The target was glucosamine 6-phosphate N-acetyltransferase from Fungi incertae sedis.

Target sequence: MVNYQCSVDLISEEVQKSLPEGYHVRPLEIEDYAKGHLDCLAQLTTVGEIKKEDYEARFNYLKDRQDTYASIVIERDDSKKVVASGTLIVERKFIHALGLCGHIEDIVVDKNQRGKRLGLYVIETLKQIGKTMGCYKIILDCNDGNIPFYQKCGFEKKENEMVHYF

Starting minibinder sequence: SEAEERYSNLRLIFTMNRNAIGRAAALGDNSDDLREAARLVEELLRMVAERKPFADIDRVRKVFTPHHFKVMDAYAAVVAAADGNR

The two are predicted to dock like this:
Amino acid sequence: MVNYQCSVDLISEEVQKSLPEGYHVRPLEIEDYAKGHLDCLAQLTTVGEIKKEDYEARFNYLKDRQDTYASIVIERDDSKKVVASGTLIVERKFIHALGLCGHIEDIVVDKNQRGKRLGLYVIETLKQIGKTMGCYKIILDCNDGNIPFYQKCGFEKKENEMVHYF
Amino acid sequence: SEAEERYSNLRLIFTMNRNAIGRAAALGDNSDDLREAARLVEELLRMVAERKPFADIDRVRKVFTPHHFKVMDAYAAVVAAADGNR
């Protein structure tokens, strides 16, 4: 039995069929520690050395809160390795009759998989999950260079991110 | 078991769906799609509780989903209109 972070029933057949041949989208699974999940994320930002036990503790934290966290990956069928990743975080609010706002975080596509539109499919999967969960909107932050990509994914530029590092 | 985990996950999904329908109603939705989505989500929750075959749950979910998405589109439009000057 595969130990998924969230339900496979969040992923529509429509999105799954849209992926190029040889790839499939699925929830993050606990065995992704050994399937290159962290190596893929390291192309986005620093990851550091993470022990298996610590990875599994974080995985279980997210799984226990799957009404809030949905992490998904794209797996390449022949290698069985993670080649793209993204996470949806569902923010609970008091406004909009206790509304839900989705946040897309940590989008990465393996550099060797360019030209396959895998980023588009990660985003479409997370958009559908957010809609299924009842979010009234889904938001993200990105560098200026990625604005055209997210506009093709149906996002519009709105506000600015402000950061304070500690 | 794998089957019991899937029933638990479907219960969570359909509960989130029911809550979203409730939010749309609280903001004034009174459409035919809202009424139908509300009826079908209760049927889905009942089917999960009764451990109906997954194929039967999936069949009802396929009828439910278009109504639910129309309700969610309308709910999102109300929110966007309220926030339109920001």

All structures and outcomes here were computed from predicted models of the interface, not measured.

## Candidate 1: Ala76Met

Ala76, in the binder's third helix, only grazed target Tyr136. The binding outlook for Ala76Met was likely negative, so the starting sequence remained the working design. Methionine rested against Tyr136, and binder Arg61 gained a salt bridge to target Asp9. These added contacts did not explain the decline.

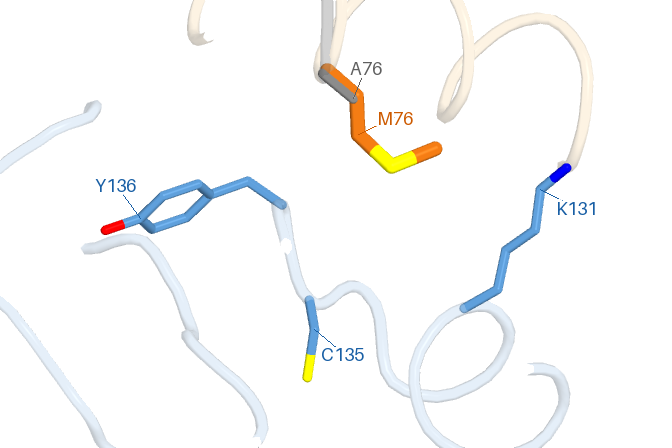
Ala76Met near target Lys131, Cys135 and Tyr136, with the old side chain gray, the new one orange and target residues blue. The close-ups each come from a single predicted structure, whose polar contacts are dashed; only those that persist from model to model count as bonds in the text.

## Candidate 2: Glu5Arg + Leu27Ile

In the binder's first helix, Glu5 formed a salt bridge with target Lys63, while Leu27 lay against target His96 and Ala97. With both substitutions made, the binder was predicted to bind worse. Arg5 met target Met1 instead, and Ile27 only brushed Ala97. Either the charge reversal or the lost packing could have been responsible.

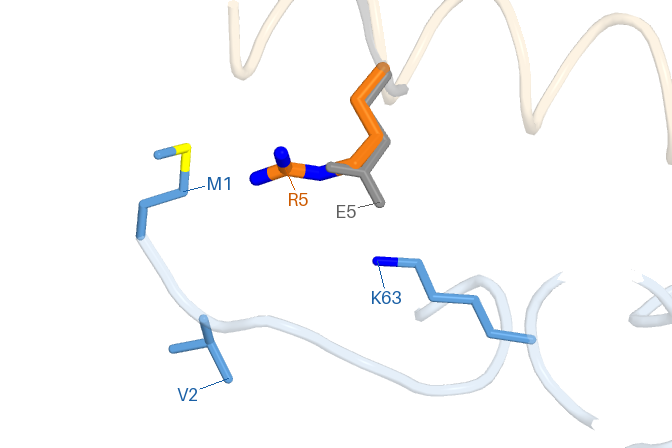
Glu5Arg with target Met1, Val2 and Lys63.

## Candidate 3: Arg6Lys + Leu10Val

Both original residues engaged Asp9 on a target helix, Arg6 through a salt bridge and Leu10 through packing. In short, the prediction was much worse binding. Both shorter replacements scarcely reached Asp9, and binder Leu12 and Arg23 lost contacts too, suggesting that this anchor steadied other parts of the first helix.

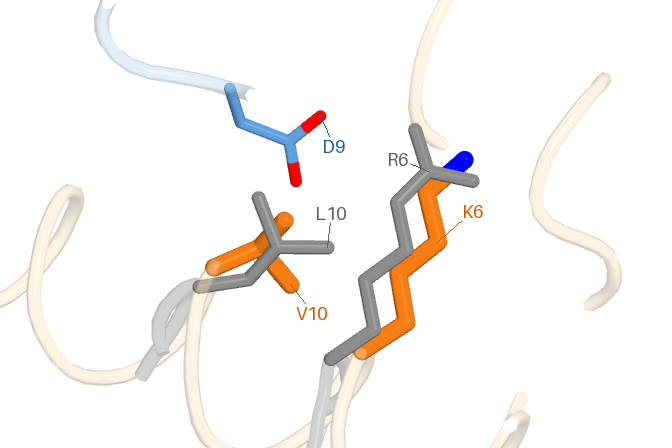
Arg6Lys + Leu10Val beside target Asp9.

## Candidate 4: Leu12Gln + Ala76Val

Binder Leu12 leaned on target loop residues Gln66 and Asp67, while Ala76 sat at the edge of target Tyr136. This pair worsened modelled binding sharply. Val76 packed against Tyr136, but Gln12 kept only Gln66, and binder Arg23 and Leu27 lost packing on target Leu98 and His96, respectively. Polarity at 12 or bulk at 76 may have unsettled the fit.

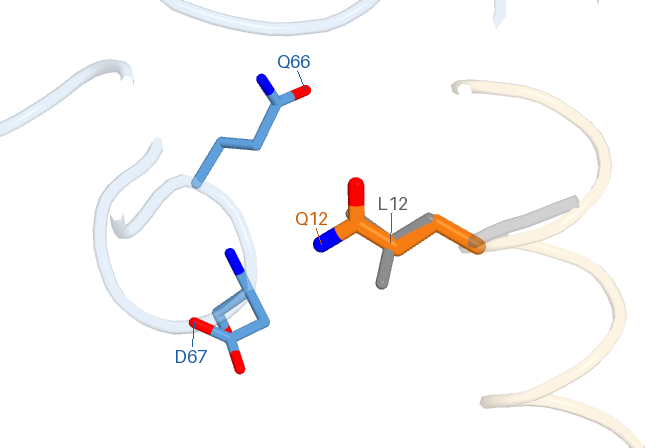
Leu12Gln with target Gln66 and Asp67.

## Candidate 5: Met16Lys

Met16, midway along the binder's first helix, touched target Asp67 and Met133. The predicted outlook for Met16Lys was strongly negative. No reliable bound arrangement emerged, so the new contacts were unknown. Possibly a charged group was poorly tolerated beside the nonpolar Met133.

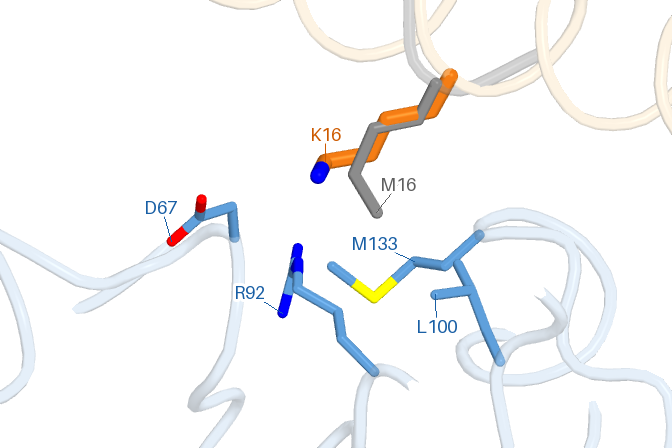
Met16Lys among target Asp67, Arg92, Leu100 and Met133.

## Candidate 6: Ser1Asn + Val79Ile

Ser1, at the binder's tip, hardly met target Met1, whereas third-helix Val79 sat against target His96 and Tyr136. With these substitutions, the binder was expected to bind about equally well, and neither was kept. Both new residues reproduced the old contacts, suggesting that isoleucine's extra carbon fitted but added little.

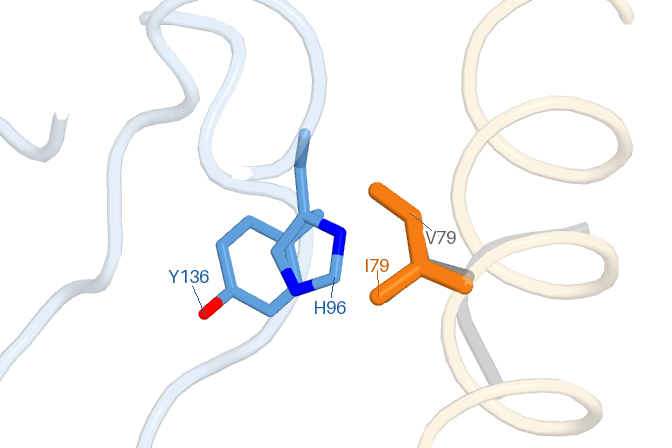
Val79Ile beside target His96 and Tyr136.

## Candidate 7: Arg61Gln + Arg86Gln

Arg61, in the binder's third helix, hydrogen-bonded to the backbone of target Asp9, and terminal Arg86 skimmed target Glu159. The short version was a prediction of worse binding. Neither glutamine held a consistent target contact. Binder Asp58 no longer sat near the like-charged Asp9, but losing the arginine contacts apparently outweighed that relief.

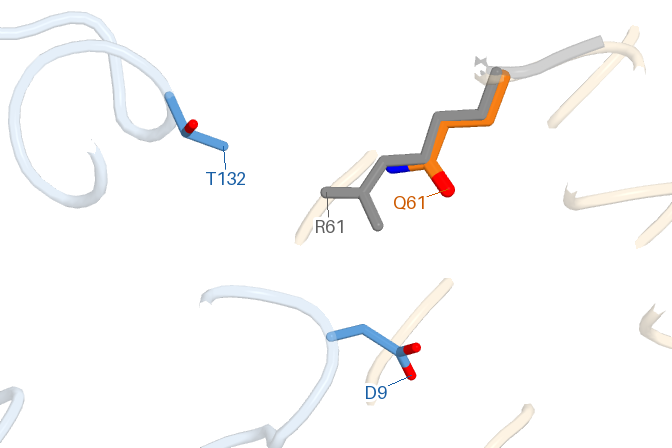
Arg61Gln with target Asp9 and Thr132.

## Candidate 8: Met16Leu + Asn17Arg

Binder Met16 spanned target Asp67 and Met133, and its neighbour Asn17 hydrogen-bonded to the backbone of target Thr132. Together, the substitutions weakened predicted binding. Arg17 kept that bond and added hydrogen bonding and packing with Thr132, but Leu16 lost Asp67. Binder Arg61 also traded its backbone bond to target Asp9 for a salt bridge. Leucine's shorter reach may have mattered, though its effect was not isolated.

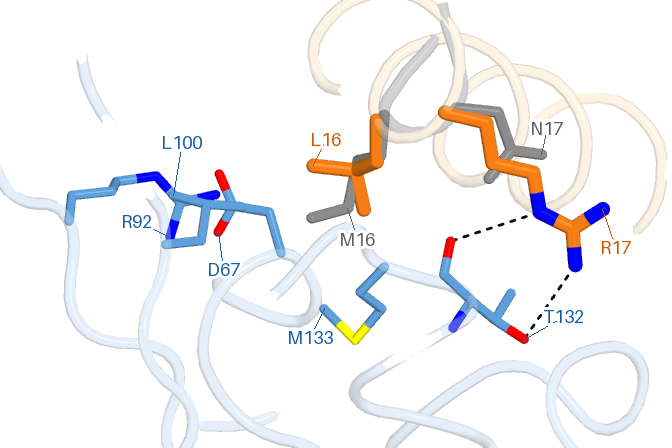
Met16Leu + Asn17Arg near target Asp67, Thr132 and Met133.

## Candidate 9: Arg6Lys

Binder Arg6, the salt-bridge partner of target Asp9, was now changed alone. The computed binding outlook was strongly negative. Lys6 made only glancing contact with Asp9, and binder Leu12 lost target Asp67. Positive charge alone seemed insufficient: arginine reaches farther, and its flat guanidinium group can engage both oxygens of a carboxylate. This substitution could account for much of candidate 3's decline.

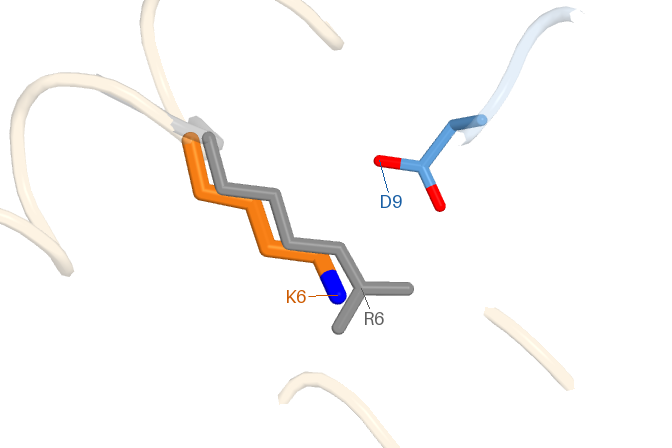
Arg6Lys beside target Asp9.

## Candidate 10: Asn17Lys

Binder Asn17 bonded to the backbone of Thr132, near the end of a target helix. With lysine there, the binder was predicted to bind far worse. Lys17 merely grazed Thr132, and binder Leu12 again lost target Asp67. The missing hydrogen bond was a likely cause, consistent with the milder decline in candidate 8, where arginine preserved it.

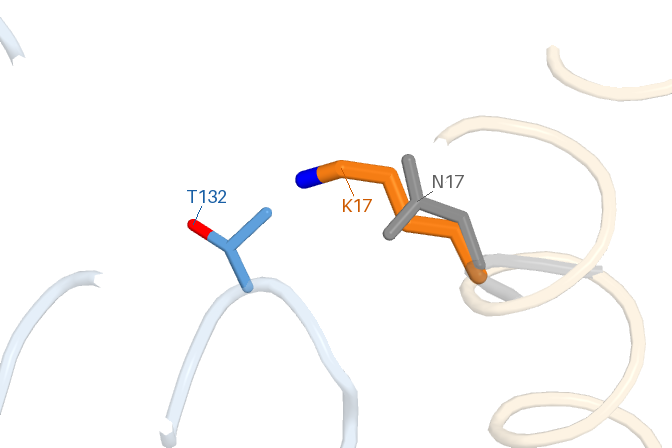
Asn17Lys beside target Thr132.

## Candidate 11: Phe69Leu + Ala76Phe

On the binder's third helix, Phe69 lay against target Lys131, and Ala76 lightly touched target Tyr136. In brief, much poorer binding was expected. The complex could not be modelled with confidence, leaving no contacts to interpret. Every candidate that enlarged Ala76 had fared worse, hinting at limited room, although losing the Phe69 ring could also have hurt.

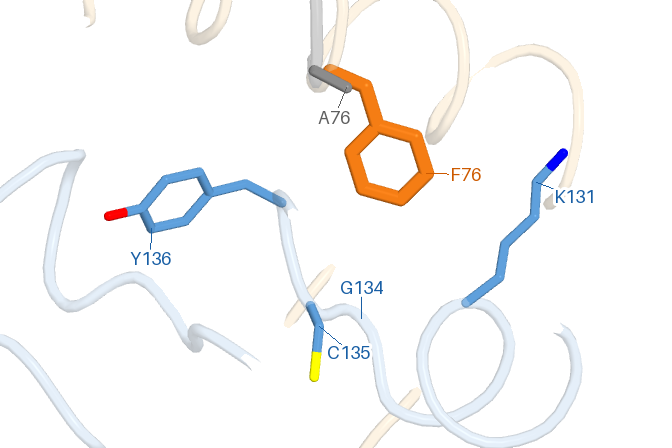
Ala76Phe near target Lys131, Gly134, Cys135 and Tyr136.

## Candidate 12: Glu2Met + Ile13Val

In the binder's first helix, Glu2 touched target Met1, and Ile13 covered target Asp9 and Leu10. This combination greatly reduced modelled binding. Met2 still met target Met1, but Val13 lost Asp9 and binder Leu12 lost target Asp67, although binder Arg61 gained a salt bridge to Asp9. Trimming Ile13 plausibly loosened the packing, but the substitution at position 2 could have contributed.

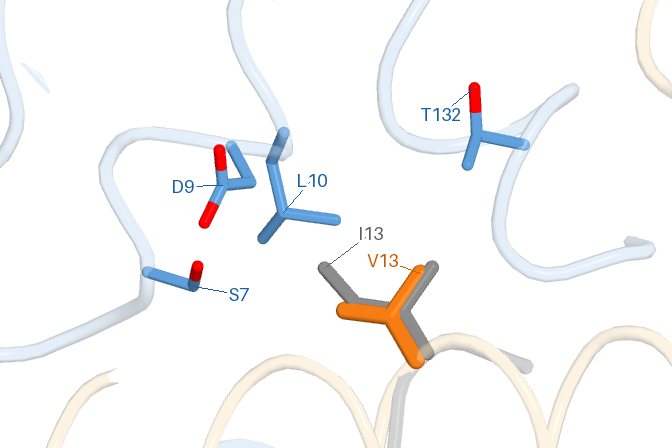
Ile13Val among target Ser7, Asp9, Leu10 and Thr132.

## Candidate 13: Leu12Arg

Binder Leu12 rested on target Gln66 and Asp67. For Leu12Arg, the predicted binding outlook was negative. Arg12 packed against Gln66 and hydrogen-bonded to it, but both it and binder Met16 lost Asp67. As with glutamine earlier, a polar side chain seemed to fit this loop less well than leucine. The working design was still the starting sequence.

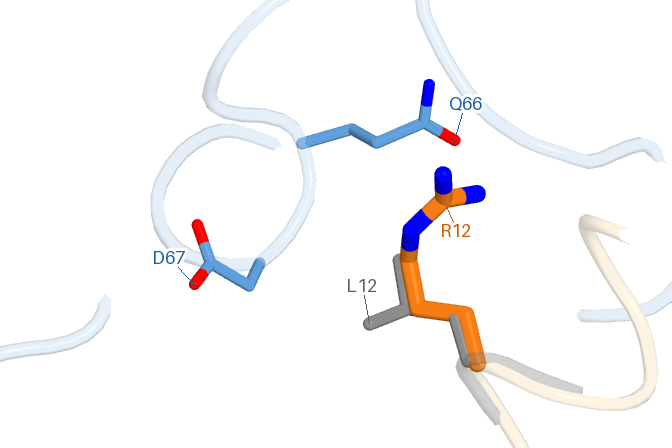
Leu12Arg with target Gln66 and Asp67.

## Candidate 14: Arg23Asn + His68Phe

Binder Arg23 stretched from the first helix across target Ala97, Leu98 and Leu100 and bonded to the backbone of target Gly134. Third-helix His68 only brushed target Lys131 and Thr132. With both replaced, the binder was predicted to bind better, and this became the working design.

Asn23 packed against Ala97 and Leu98 and hydrogen-bonded to their backbone, Phe68 settled on Thr132, and binder Ala20 gained contact with Gly134. A short amide may suit the loop's available backbone groups, and a nonpolar ring may suit threonine's methyl group. Neither substitution could be credited alone.

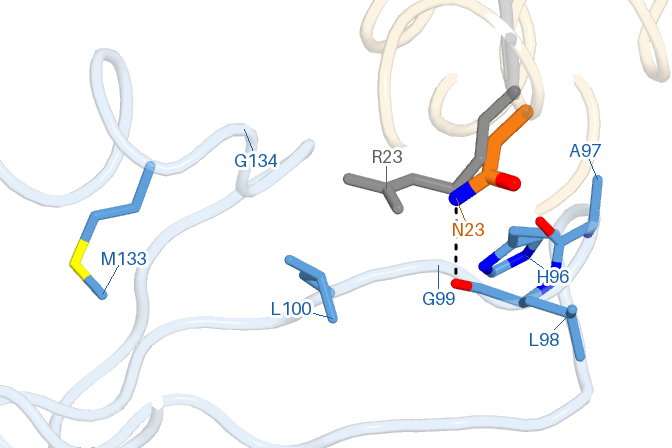
Arg23Asn near target Ala97, Leu98, Leu100 and Gly134.

## Candidate 15: Asn17Gln

In the new working design, Asn17 still bonded to the backbone of target Thr132. The short version for Asn17Gln was better predicted binding, and it was carried forward. Gln17 kept the bond, binder Met72 regained the packing on target Lys131 seen at the start, and binder Asn23 lost its packing on target Leu98. The contacts did not clearly explain the gain; perhaps the longer amide made the same bond with less strain.

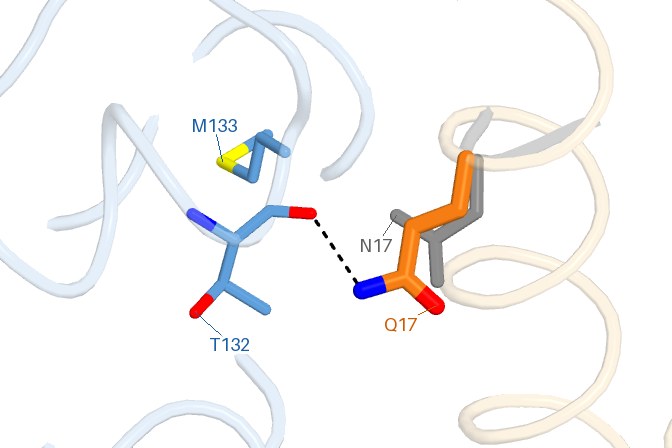
Asn17Gln beside target Thr132 and Met133.

## Candidate 16: Met72Tyr + Tyr75Phe

In the binder's third helix, Met72 touched target Lys131 and Gly134, while Tyr75 bonded to the backbone of target His96 and leaned on target Tyr136. This pair lowered computed binding relative to the working design and was dropped. Tyr72 shifted onto target Gly134, Cys135 and Tyr136, and binder Phe68 gained Gly134 as Ala20 lost it. Phe75 packed against His96 and Tyr136 but lacked a hydroxyl for the hydrogen bond. That loss, or the bulk at 72, probably outweighed the new packing.

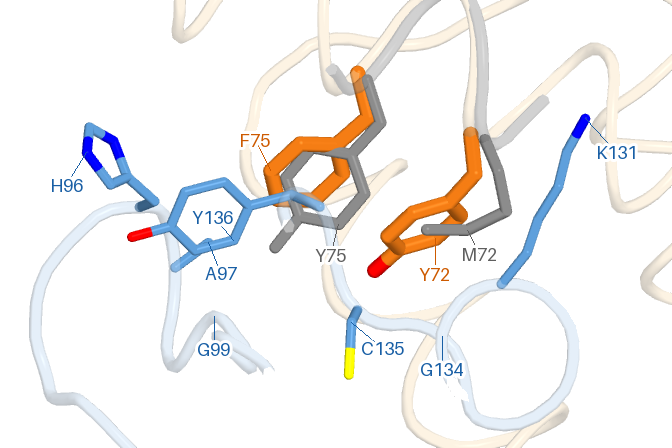
Met72Tyr + Tyr75Phe near target His96, Lys131, Gly134, Cys135 and Tyr136.

## Candidate 17: Glu2Val + Asp73Trp

Binder Glu2 lay against target Met1, and third-helix Asp73 formed a salt bridge with target Lys131. The modelled binding outlook was negative, so the working design stood. Val2 retained Met1, but Trp73 found no stable partner, and binder Met72 lost Lys131. Removing the charge pair was the likelier cause, though it was not tested alone.

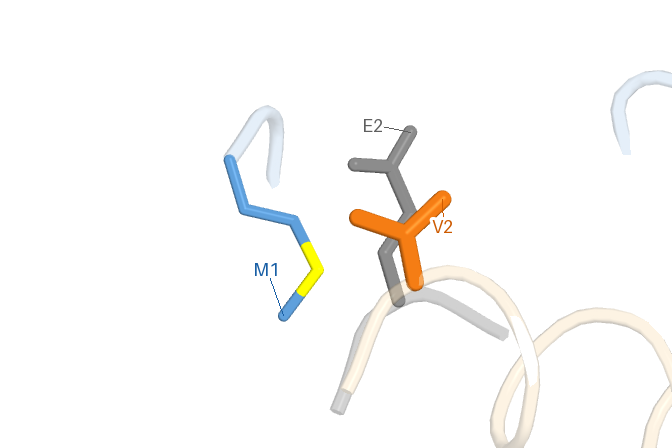
Glu2Val beside target Met1.

## The best design and what the predictions favored

Candidate 15, carrying Asn17Gln + Arg23Asn + His68Phe, was best overall. It was predicted to bind far better than the starting design, with a confidently modelled interface.

Final sequence: SEAEERYSNLRLIFTMQRNAIGNAAALGDNSDDLREAARLVEELLRMVAERKPFADIDRVRKVFTPHFFKVMDAYAAVVAAADGNR

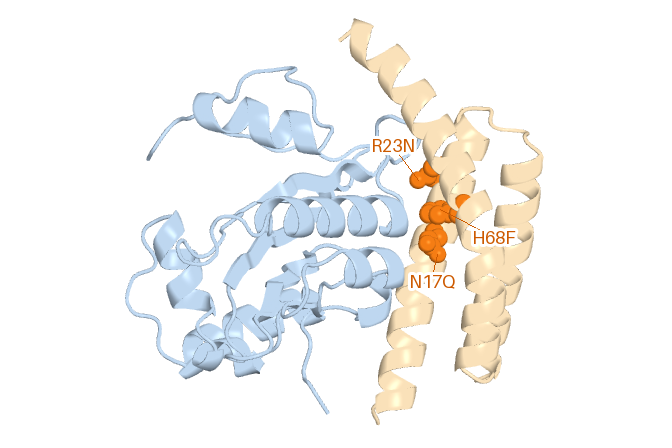
The final complex, with the target pale blue, the binder pale orange and side chains that differ from the start as orange spheres.

Along the binder's first helix, the predictions favored arginine at 6 to pair with target Asp9, supported by Leu10 and Ile13. They also favored nonpolar Leu12 and Met16 against the target's Gln66, Asp67 and Met133. Neutral amides suited the target's backbone: glutamine at 17 for Thr132, and asparagine at 23 for Ala97 and Leu98, although Asn23 was only tested together with Phe68.

On the third helix, the favored design placed Arg61 at target Asp9, Phe68 on target Thr132, and Phe69, Met72 and acidic Asp73 around target Lys131. Tyr75 and a branched nonpolar residue at 79 met target His96 and Tyr136. Evidence for these positions came from paired substitutions, so their individual importance was less certain.

The predictions disfavored lysine at binder positions 6, 16 or 17, polar residues at 12, and added bulk at 76. More broadly, they favored preserving existing salt bridges, backbone hydrogen bonds and close packing, since extra contacts often failed to make up for their loss.